The site on this DUF6968 domain-containing protein from Nitrobacteraceae posed a mixed chemical problem: leucine, isoleucine and small alanines lay among arginines, glutamines and an aspartate, so a binder had to cover nonpolar surface while accommodating polar neighbors. Every structure and binding effect described here came from computation, and nothing was measured.

Target sequence: MLIAERILRLQRGDTHHGVPVRVFLPVAGQAAWSCGWEIHWPGSIRSGTALGHDALQALVLALQAIGAQLYASDAHAAGELSWTNGRRGYGVPVSRLIRDRLEGDDAETL

Starting minibinder, 75 residues: SSPEELFKEEMRKELEKRYGGPDAELSDKEYLDVMKEVMEEIAKNPALKDLHQELKNYDDRTLVFIARRVQEALQ

Computed backbone of the complex, before any changes:
Amino acid sequence: MLIAERILRLQRGDTHHGVPVRVFLPVAGQAAWSCGWEIHWPGSIRSGTALGHDALQALVLALQAIGAQLYASDAHAAGELSWTNGRRGYGVPVSRLIRDRLEGDDAETL
Amino acid sequence: SSPEELFKEEMRKELEKRYGGPDAELSDKEYLDVMKEVMEEIAKNPALKDLHQELKNYDDRTLVFIARRVQEALQ
């Protein structure tokens, strides 16, 4: 069940795309809670499942996995990816190990 | 020490052991090898349980990205 979505803008030369970023309802499994996430790149969907001790941890870890995917992407490195008004930053948490690499609005608020 | 600093110290130790220090230039495969070993070591430390759980949820490409950035912070 989809619970949240953010649409990023990907600008490549004279073309642009929406990139939906999606988070799904955390569900209890036998050993752990799971929280699905998706990033809808042009022509492909990157997806995963974060595992946590409870629903909140699984959700936070899913958001952190999304943030890490975005900052590790070629689109980010090329300056092609943005959220609003062409500003840098995507408004999702990232791993504490790369927090010093946050850019734009993310560096101010996260 | 914070979980971040404990992780960085394990990373420094592994880089020193394998490559002579944190200034070495590594391939993606070498970064992944170092990261996997560091993750095994931090799994043994209860203070790093949450960080270990976080890292287990990352794919190889993301782990390499993190390893590069941590190495840069050690320089």
């Amino acid at each position: 069940m989809l619970i949240a979505e953010r649409i990023l803008r990907l600008q490549r030369g004279d073309t642009h795309h929406g990139v939906p970023v999606r988070v799904f309802l955390p569900v209890a499994g036998q050993a752990a809670w799971s929280c699905g996430w998706e990033i809808h790149w042009p022509g492909s969907i990157r997806s995963g499942t974060a595992l946590g001790h409870d629903a909140l941890q699984a959700l936070v870890l899913a958001l952190q996995a999304i943030g890490a995917q975005l900052y590790a992407s070629d689109a980010h490195a090329a300056g092609e990816l943005s959220w609003t008004n062409g500003r840098r930053g995507y408004g999702v948490p990232v791993s504490r190990l790369i927090r010093d690499r946050l850019e734009g609005d993310d560096a101010e608020t996260l | 020490s914070s979980p971040e600093e404990l992780f960085k110290e394990e990373m420094r130790k592994e880089l020193e052991k394998r490559y002579g220090g944190p200034d070495a230039e590594l391939s993606d495969k070498e970064y992944l090898d170092v990261m996997k070993e560091v993750m095994e070591e931090i799994a043994k430390n209860p203070a790093l349980k949450d960080l270990h759980q976080e890292l287990k949820n990352y794919d190889d490409r993301t782990l390499v990205f993190i390893a590069r950035r941590v190495q840069e912070a050690l320089q």

In the starting model, binder helices 1, 3 and 4 gathered around the target loop running from S95 to I98. Helix 3 also met a target strand at A50 and L51, while helix 4 lay along the target helix carrying Q69 and A72. This design was the first running best, and each mutant was built on, and compared with, the running best of the moment. All substitutions were in the binder.

R61Y+R69F underperformed the starting design in silico. Both helix 4 arginines had sat near like charges, R61 by target R46 and R69 by target R101. Y61 rested against target Q69 but gave up a hydrogen bond to the backbone of target A72, while F69 kept the packing with target I98 and R101. The lost bond may have outweighed any relief from repulsion, though the substitutions were not separated.

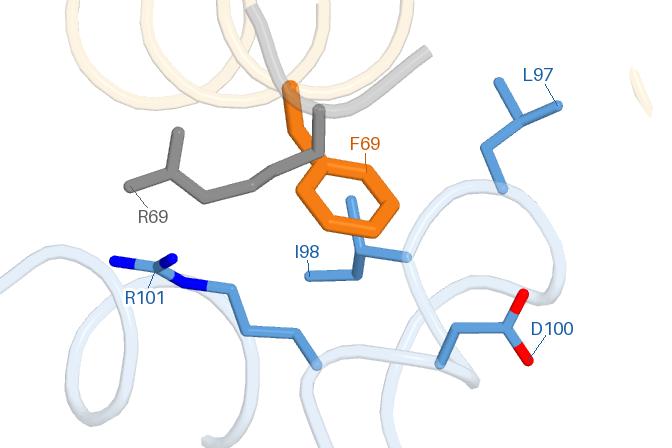
R69F near target L97, I98, D100 and R101, with the old side chain gray, the new one orange and target residues blue. Here and below, any dashes link polar atoms that lie close in one sampled model; a bond that most other predictions lack is treated as absent in the text.

R69H was predicted to strengthen binding and became the running best. The histidine still lay against target I98 and R101, but hydrogen bonds to target D100 and R101 replaced the close approach of positive charges. Binder F65 also gained contact with target R101. A mostly neutral ring able to donate and accept hydrogen bonds probably suited this adjacent acid and base better than arginine had.

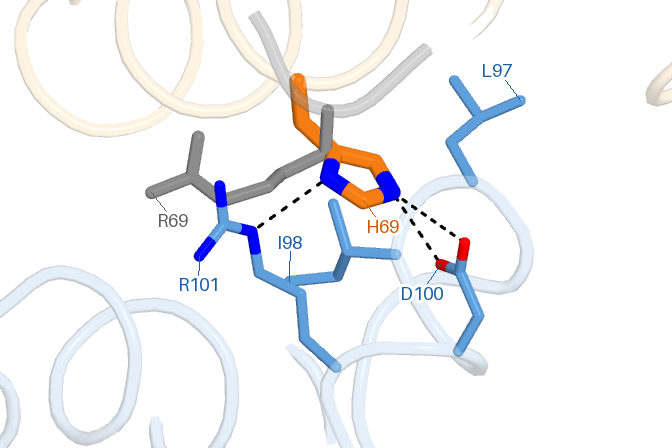
R69H beside target L97, I98, D100 and R101.

D59T, in the loop between helices 3 and 4, was expected to hurt. The aspartate had formed a salt bridge with target R46 and a hydrogen bond with target Q69. Threonine preserved only the hydrogen bond, which suggested that the negative charge supplied something a neutral hydroxyl could not.

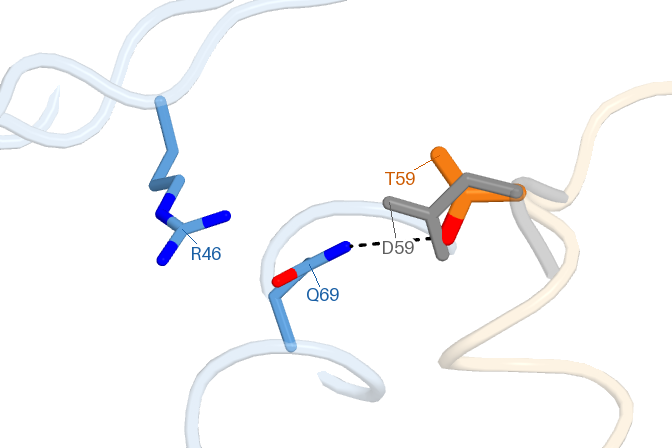
D59T with target R46 and Q69.

N57I+V70F underperformed the running best in silico by a wide margin. On helix 3, I57 stayed against target A50 but lost the asparagine's hydrogen bond to the backbone of target L51. On helix 4, F70 settled onto target L97, which valine had only grazed, and binder Y58 picked up target A68. The added packing did not rescue the pair, perhaps because a polar group on the target strand was left without its partner.

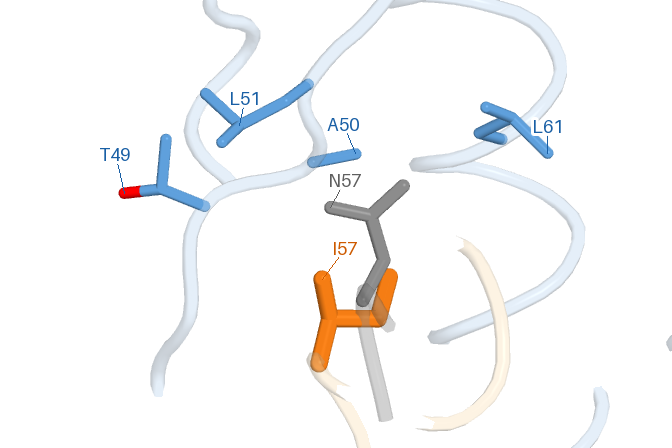
N57I alongside target T49, A50, L51 and L61.

E54R was predicted to weaken binding greatly. This helix 3 glutamate had leaned on target L61 and S95 and hydrogen-bonded to the serine. Arginine retained only the contact with target L61, and binder L51 lost its contact with target R96. Beyond those losses, the charge reversal probably placed an unwelcome positive group near target R96.

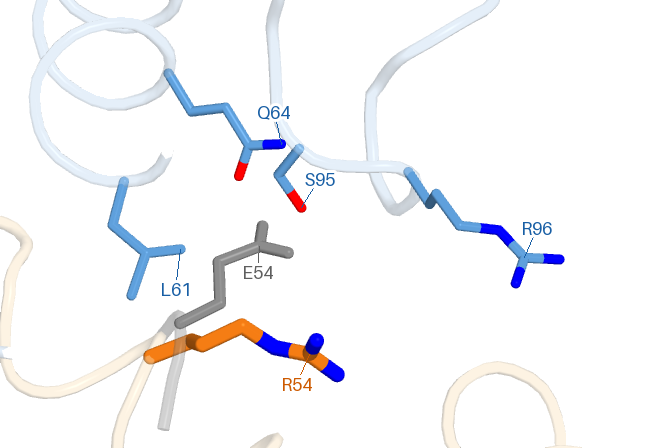
E54R among target L61, Q64, S95 and R96.

L55R, also on helix 3, was predicted to be very harmful. Leucine had nestled against target L97, whereas arginine found no lasting partner on the target, and binder E54 slipped away from target L61. A long, charged side chain appeared to be a poor replacement in the hydrophobic lining around target L97.

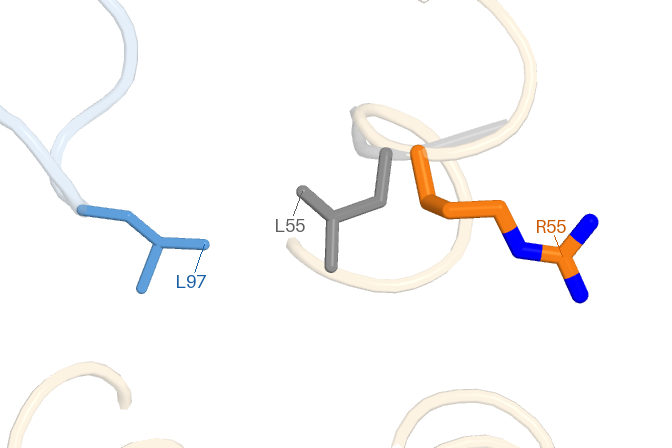
L55R and target L97.

Q53D+I66M underperformed in silico. On helix 3, the shorter aspartate lost the glutamine's hydrogen bond to the backbone of target L51 and only brushed target H53 and Q57. On helix 4, methionine traded the isoleucine's contact with target L97 for target S95 and I98. Binder K49 gained a hydrogen bond to target H53, apparently too little to compensate. Either substitution could have been responsible.

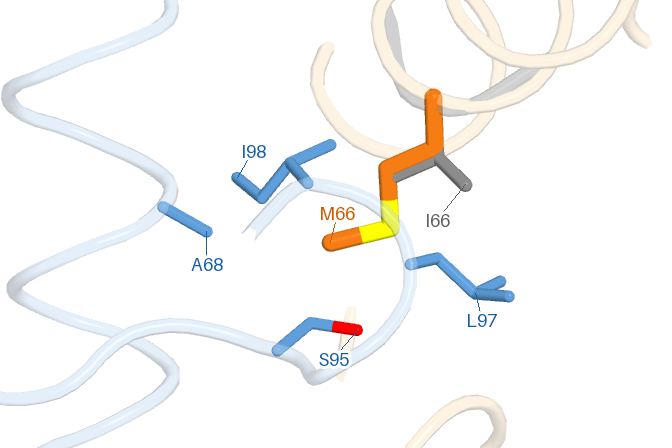
I66M with target A68, S95, L97 and I98.

D59W was expected to hurt badly. The mutant could not be placed reliably on the target, so its contacts could not be read. Tryptophan removed the carboxylate that had engaged target R46 and Q69, and its bulk may have crowded this polar spot, which would fit a larger penalty than the one threonine incurred.

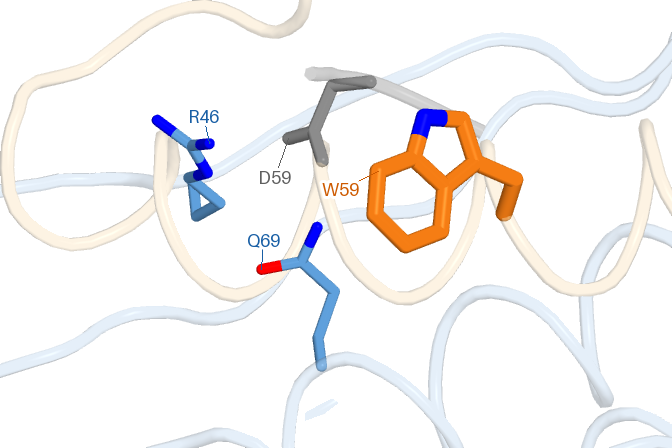
D59W laid onto the earlier design's pose, with target R46 and Q69.

For T62S+I66W, the prediction was much weaker binding. Before the change, these helix 4 residues had supplied a hydrogen bond from T62 to target Q69 and packing between I66 and target L97. Afterward, the modelled arrangement was too uncertain to interpret. Serine kept a hydroxyl but shed a methyl group, and tryptophan added considerable volume. Crowding was plausible, but this mutant could not assign the blame.

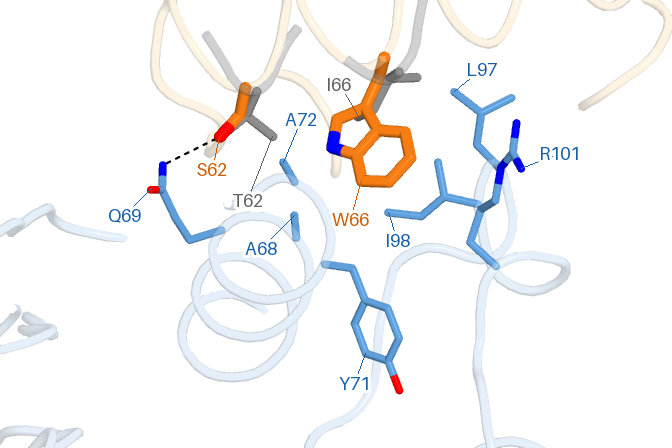
T62S+I66W near target A68, Q69, A72, L97 and I98.

Y58D+F65Y was predicted to be harmful. In the binder loop, Y58 had covered target A65 and S95, while aspartate scarcely reached the alanine. Binder E54 also lost its packing and hydrogen bond with target S95. On helix 4, Y65 kept the phenylalanine's contacts with target Y71, A72, I98 and R101. The visible losses thus centered on position 58, although a cost from the new hydroxyl at 65 could not be excluded.

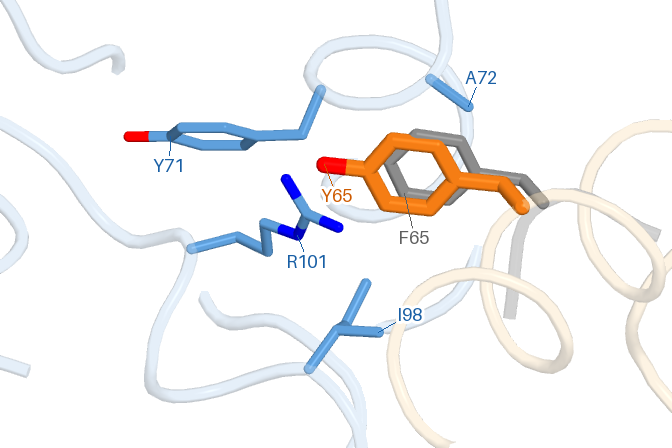
F65Y beside target Y71, A72, I98 and R101.

H69Q was predicted to weaken binding. The binder's new glutamine still lay against target I98 and R101 and hydrogen-bonded to the arginine, including through its own backbone. However, the bond to target D100 disappeared, as did the contact between binder F65 and target R101. Histidine's advantage seemed to lie in reaching the aspartate and supporting the neighboring packing, since bonding to the arginine alone did not match it.

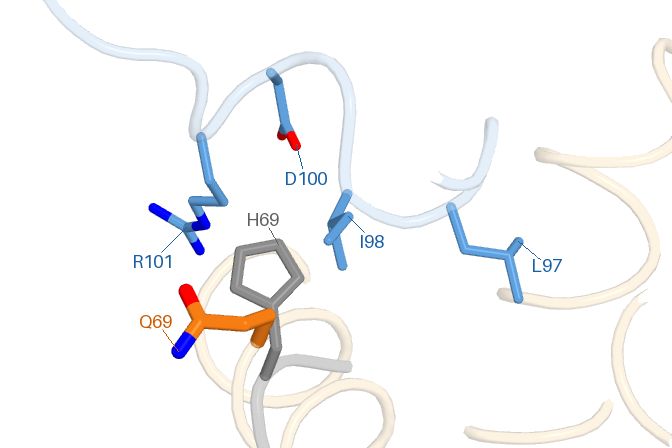
H69Q with target L97, I98, D100 and R101.

E4V+R61K was predicted to be harmless but no improvement, and was not carried forward. On helix 1, valine maintained the glutamate's packing with target R96 and L97. Position 61 was by now peripheral, and lysine, like arginine, only skimmed target A72 and S73. Binder T62 gained contact with target A68, while binder E54 lost its packing and hydrogen bond with target S95. That tolerated loss hinted that the E54R penalty had involved more than the serine contact.

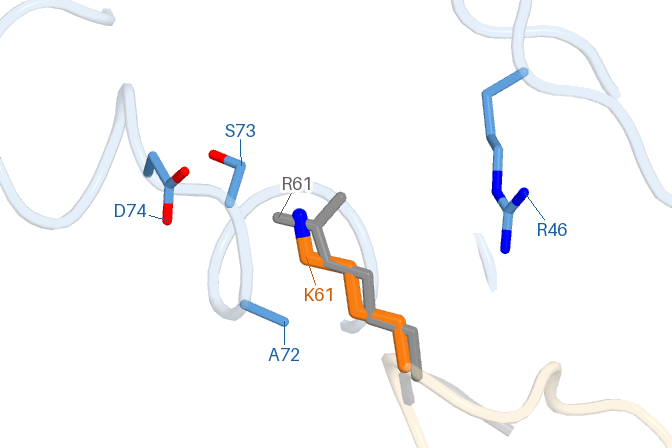
R61K near target R46, A72, S73 and D74.

L55Y strongly underperformed in silico. Tyrosine kept contact with target L97 and added a hydrogen bond to target S95, and binder H69 gained one to the backbone of target L97. Against these gains, binder L51 lost its hold on that leucine. The contacts did not fully explain so large a drop, but together with L55R the result suggested a space closely fitted to leucine.

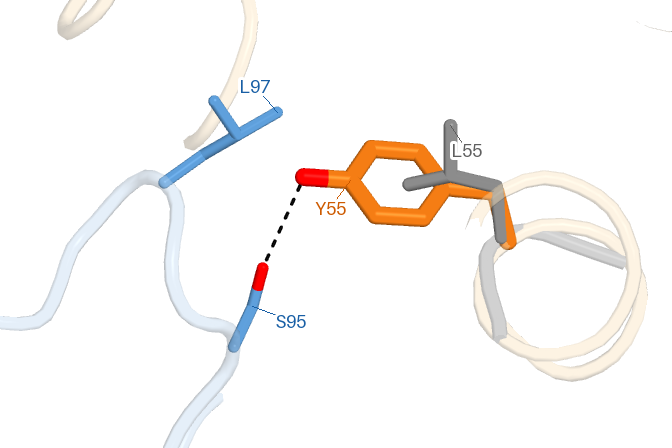
L55Y with target S95 and L97.

E72S was expected neither to help nor to hurt, and the running best kept its glutamate. Serine, near the end of helix 4, made no persistent contact with the target. The salt bridge to target R101 vanished, along with the hydrogen bond from binder H69 to the same arginine. These interactions may have been worth little because water competes well for exposed charged groups.

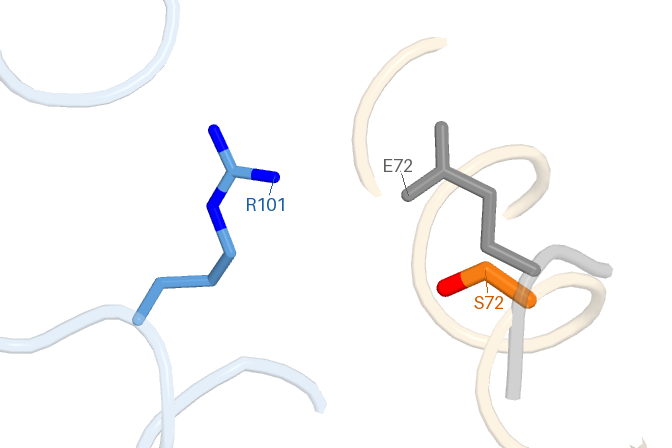
E72S and target R101.

E4K+F65L was predicted to weaken binding sharply. K4 made only glancing contact with target R96 and L97, where glutamate had packed, and it brought a positive charge toward the arginine. L65 held on to target A72 but no longer reached target Y71, I98 or R101. Leucine seemed too small to span the surface that the aromatic ring had covered, though both substitutions may have contributed.

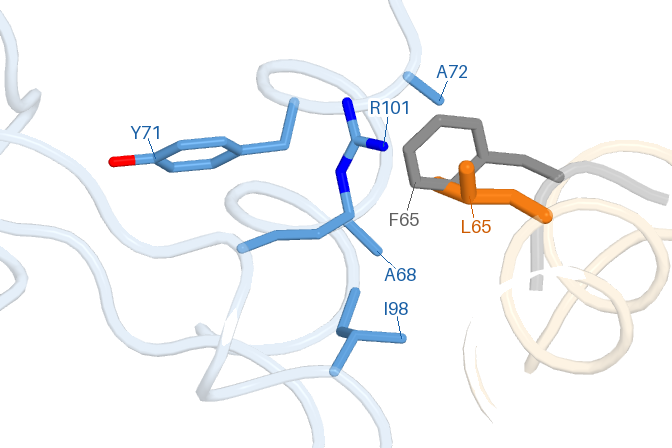
F65L among target A68, Y71, A72, I98 and R101.

M11F+T62V outperformed the running best in silico, and both substitutions were carried forward with R69H. Valine exchanged the threonine's hydrogen bond to target Q69 for packing against target A68 and Q69, plausibly a better use of a similarly shaped side chain beside an alanine. Binder E54 gained a hydrogen bond to the backbone of target R96. Position 11, on helix 1, made no consistent target contact as either residue, but phenylalanine could have acted through the binder's own fold, so the credit belonged to the pair.

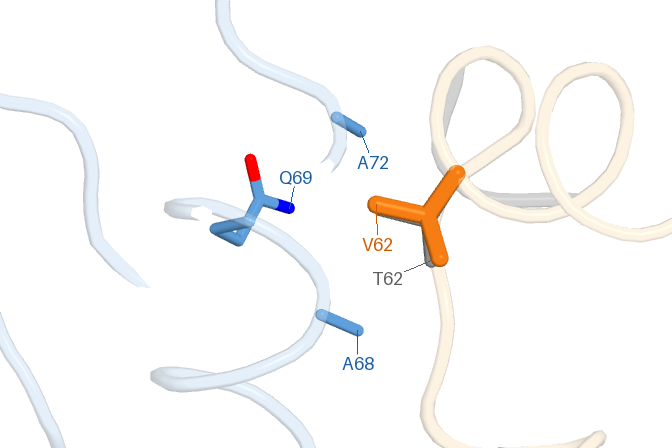
T62V beside target A68, Q69 and A72.

On this new background, E4F+Y58I was predicted to be very harmful. F4 kept contact with target L97 but not R96. I58 lost the tyrosine's contact with target A65 and hardly reached target S95, from which binder E54 also disengaged. Binder V62 gained target A72 without making up the difference. As with Y58D, removing the ring seemed to undo the packing around the target serine, although neither mutant isolated position 58.

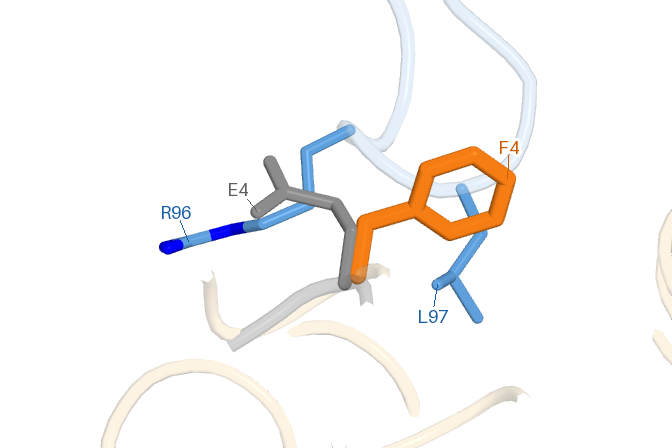
E4F with target R96 and L97.

I66W, made alone, was expected to hurt severely. Isoleucine had fitted against target L97 and I98, whereas tryptophan retained only I98. The disturbance spread to helix 3: binder L55 lost target L97, binder L51 lost target R96, and binder E54 lost its bond to that arginine's backbone. The large ring probably wedged the binder away from the target loop, which could also account for the earlier T62S+I66W result.

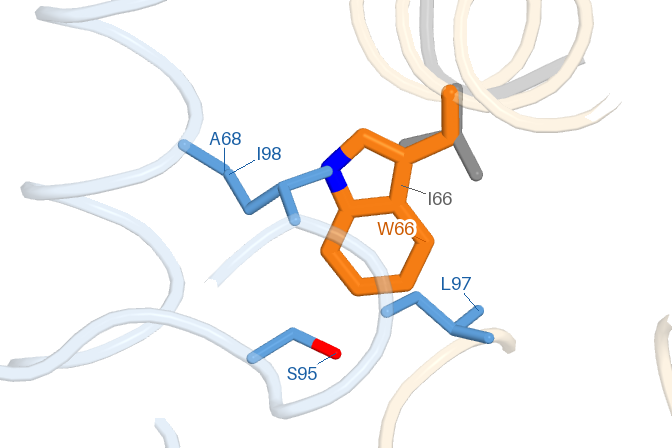
I66W near target A68, S95, L97 and I98.

The best design overall was M11F+T62V+R69H. It far outperformed the starting design in silico, and its interface was predicted with confidence.

Final sequence: SSPEELFKEEFRKELEKRYGGPDAELSDKEYLDVMKEVMEEIAKNPALKDLHQELKNYDDRVLVFIARHVQEALQ

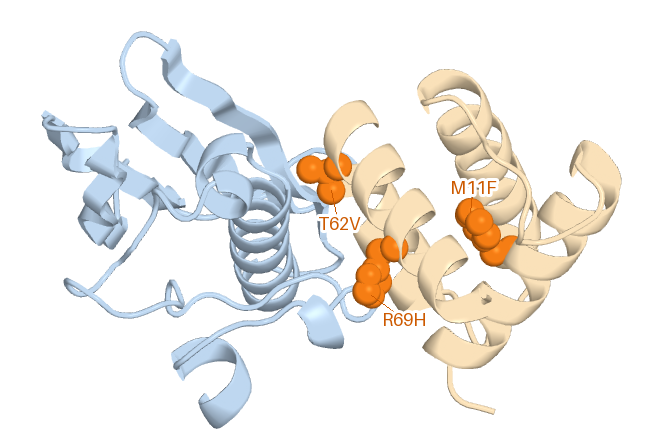
The whole final complex, with the target pale blue, the binder pale orange and the side chains of M11F, T62V and R69H as orange spheres.

Taken together, the predictions favored a close hydrophobic fit around target L97 and I98, built from binder F7, L51, L55 and I66. Positions 55 and 66 did best with branched aliphatic side chains, and large aromatics at either, or arginine at 55, were strongly disfavored. Rings appeared to belong instead at binder 58, over target A65 and S95, and at binder 65, spanning target Y71, A72, I98 and R101, though that evidence came from paired substitutions. A small nonpolar valine at binder 62 was favored in company with F11.

Around that core, the predictions favored histidine at binder 69 to reach target D100 and R101, glutamate at binder 54 beside target S95 and R96, and aspartate at binder 59 near target Q69 and R46, although its salt bridge was not evident in the final model. Binder Q53 and N57 seemed worth keeping as amides bonded to the backbone of target L51. Binder positions 61 and 72 offered some latitude, and position 4 accepted valine in one pairing. The changes to avoid, by these predictions, were positive charge near target R96, removal of the strand's hydrogen-bond partners, and added bulk that displaced the side chains surrounding target L97.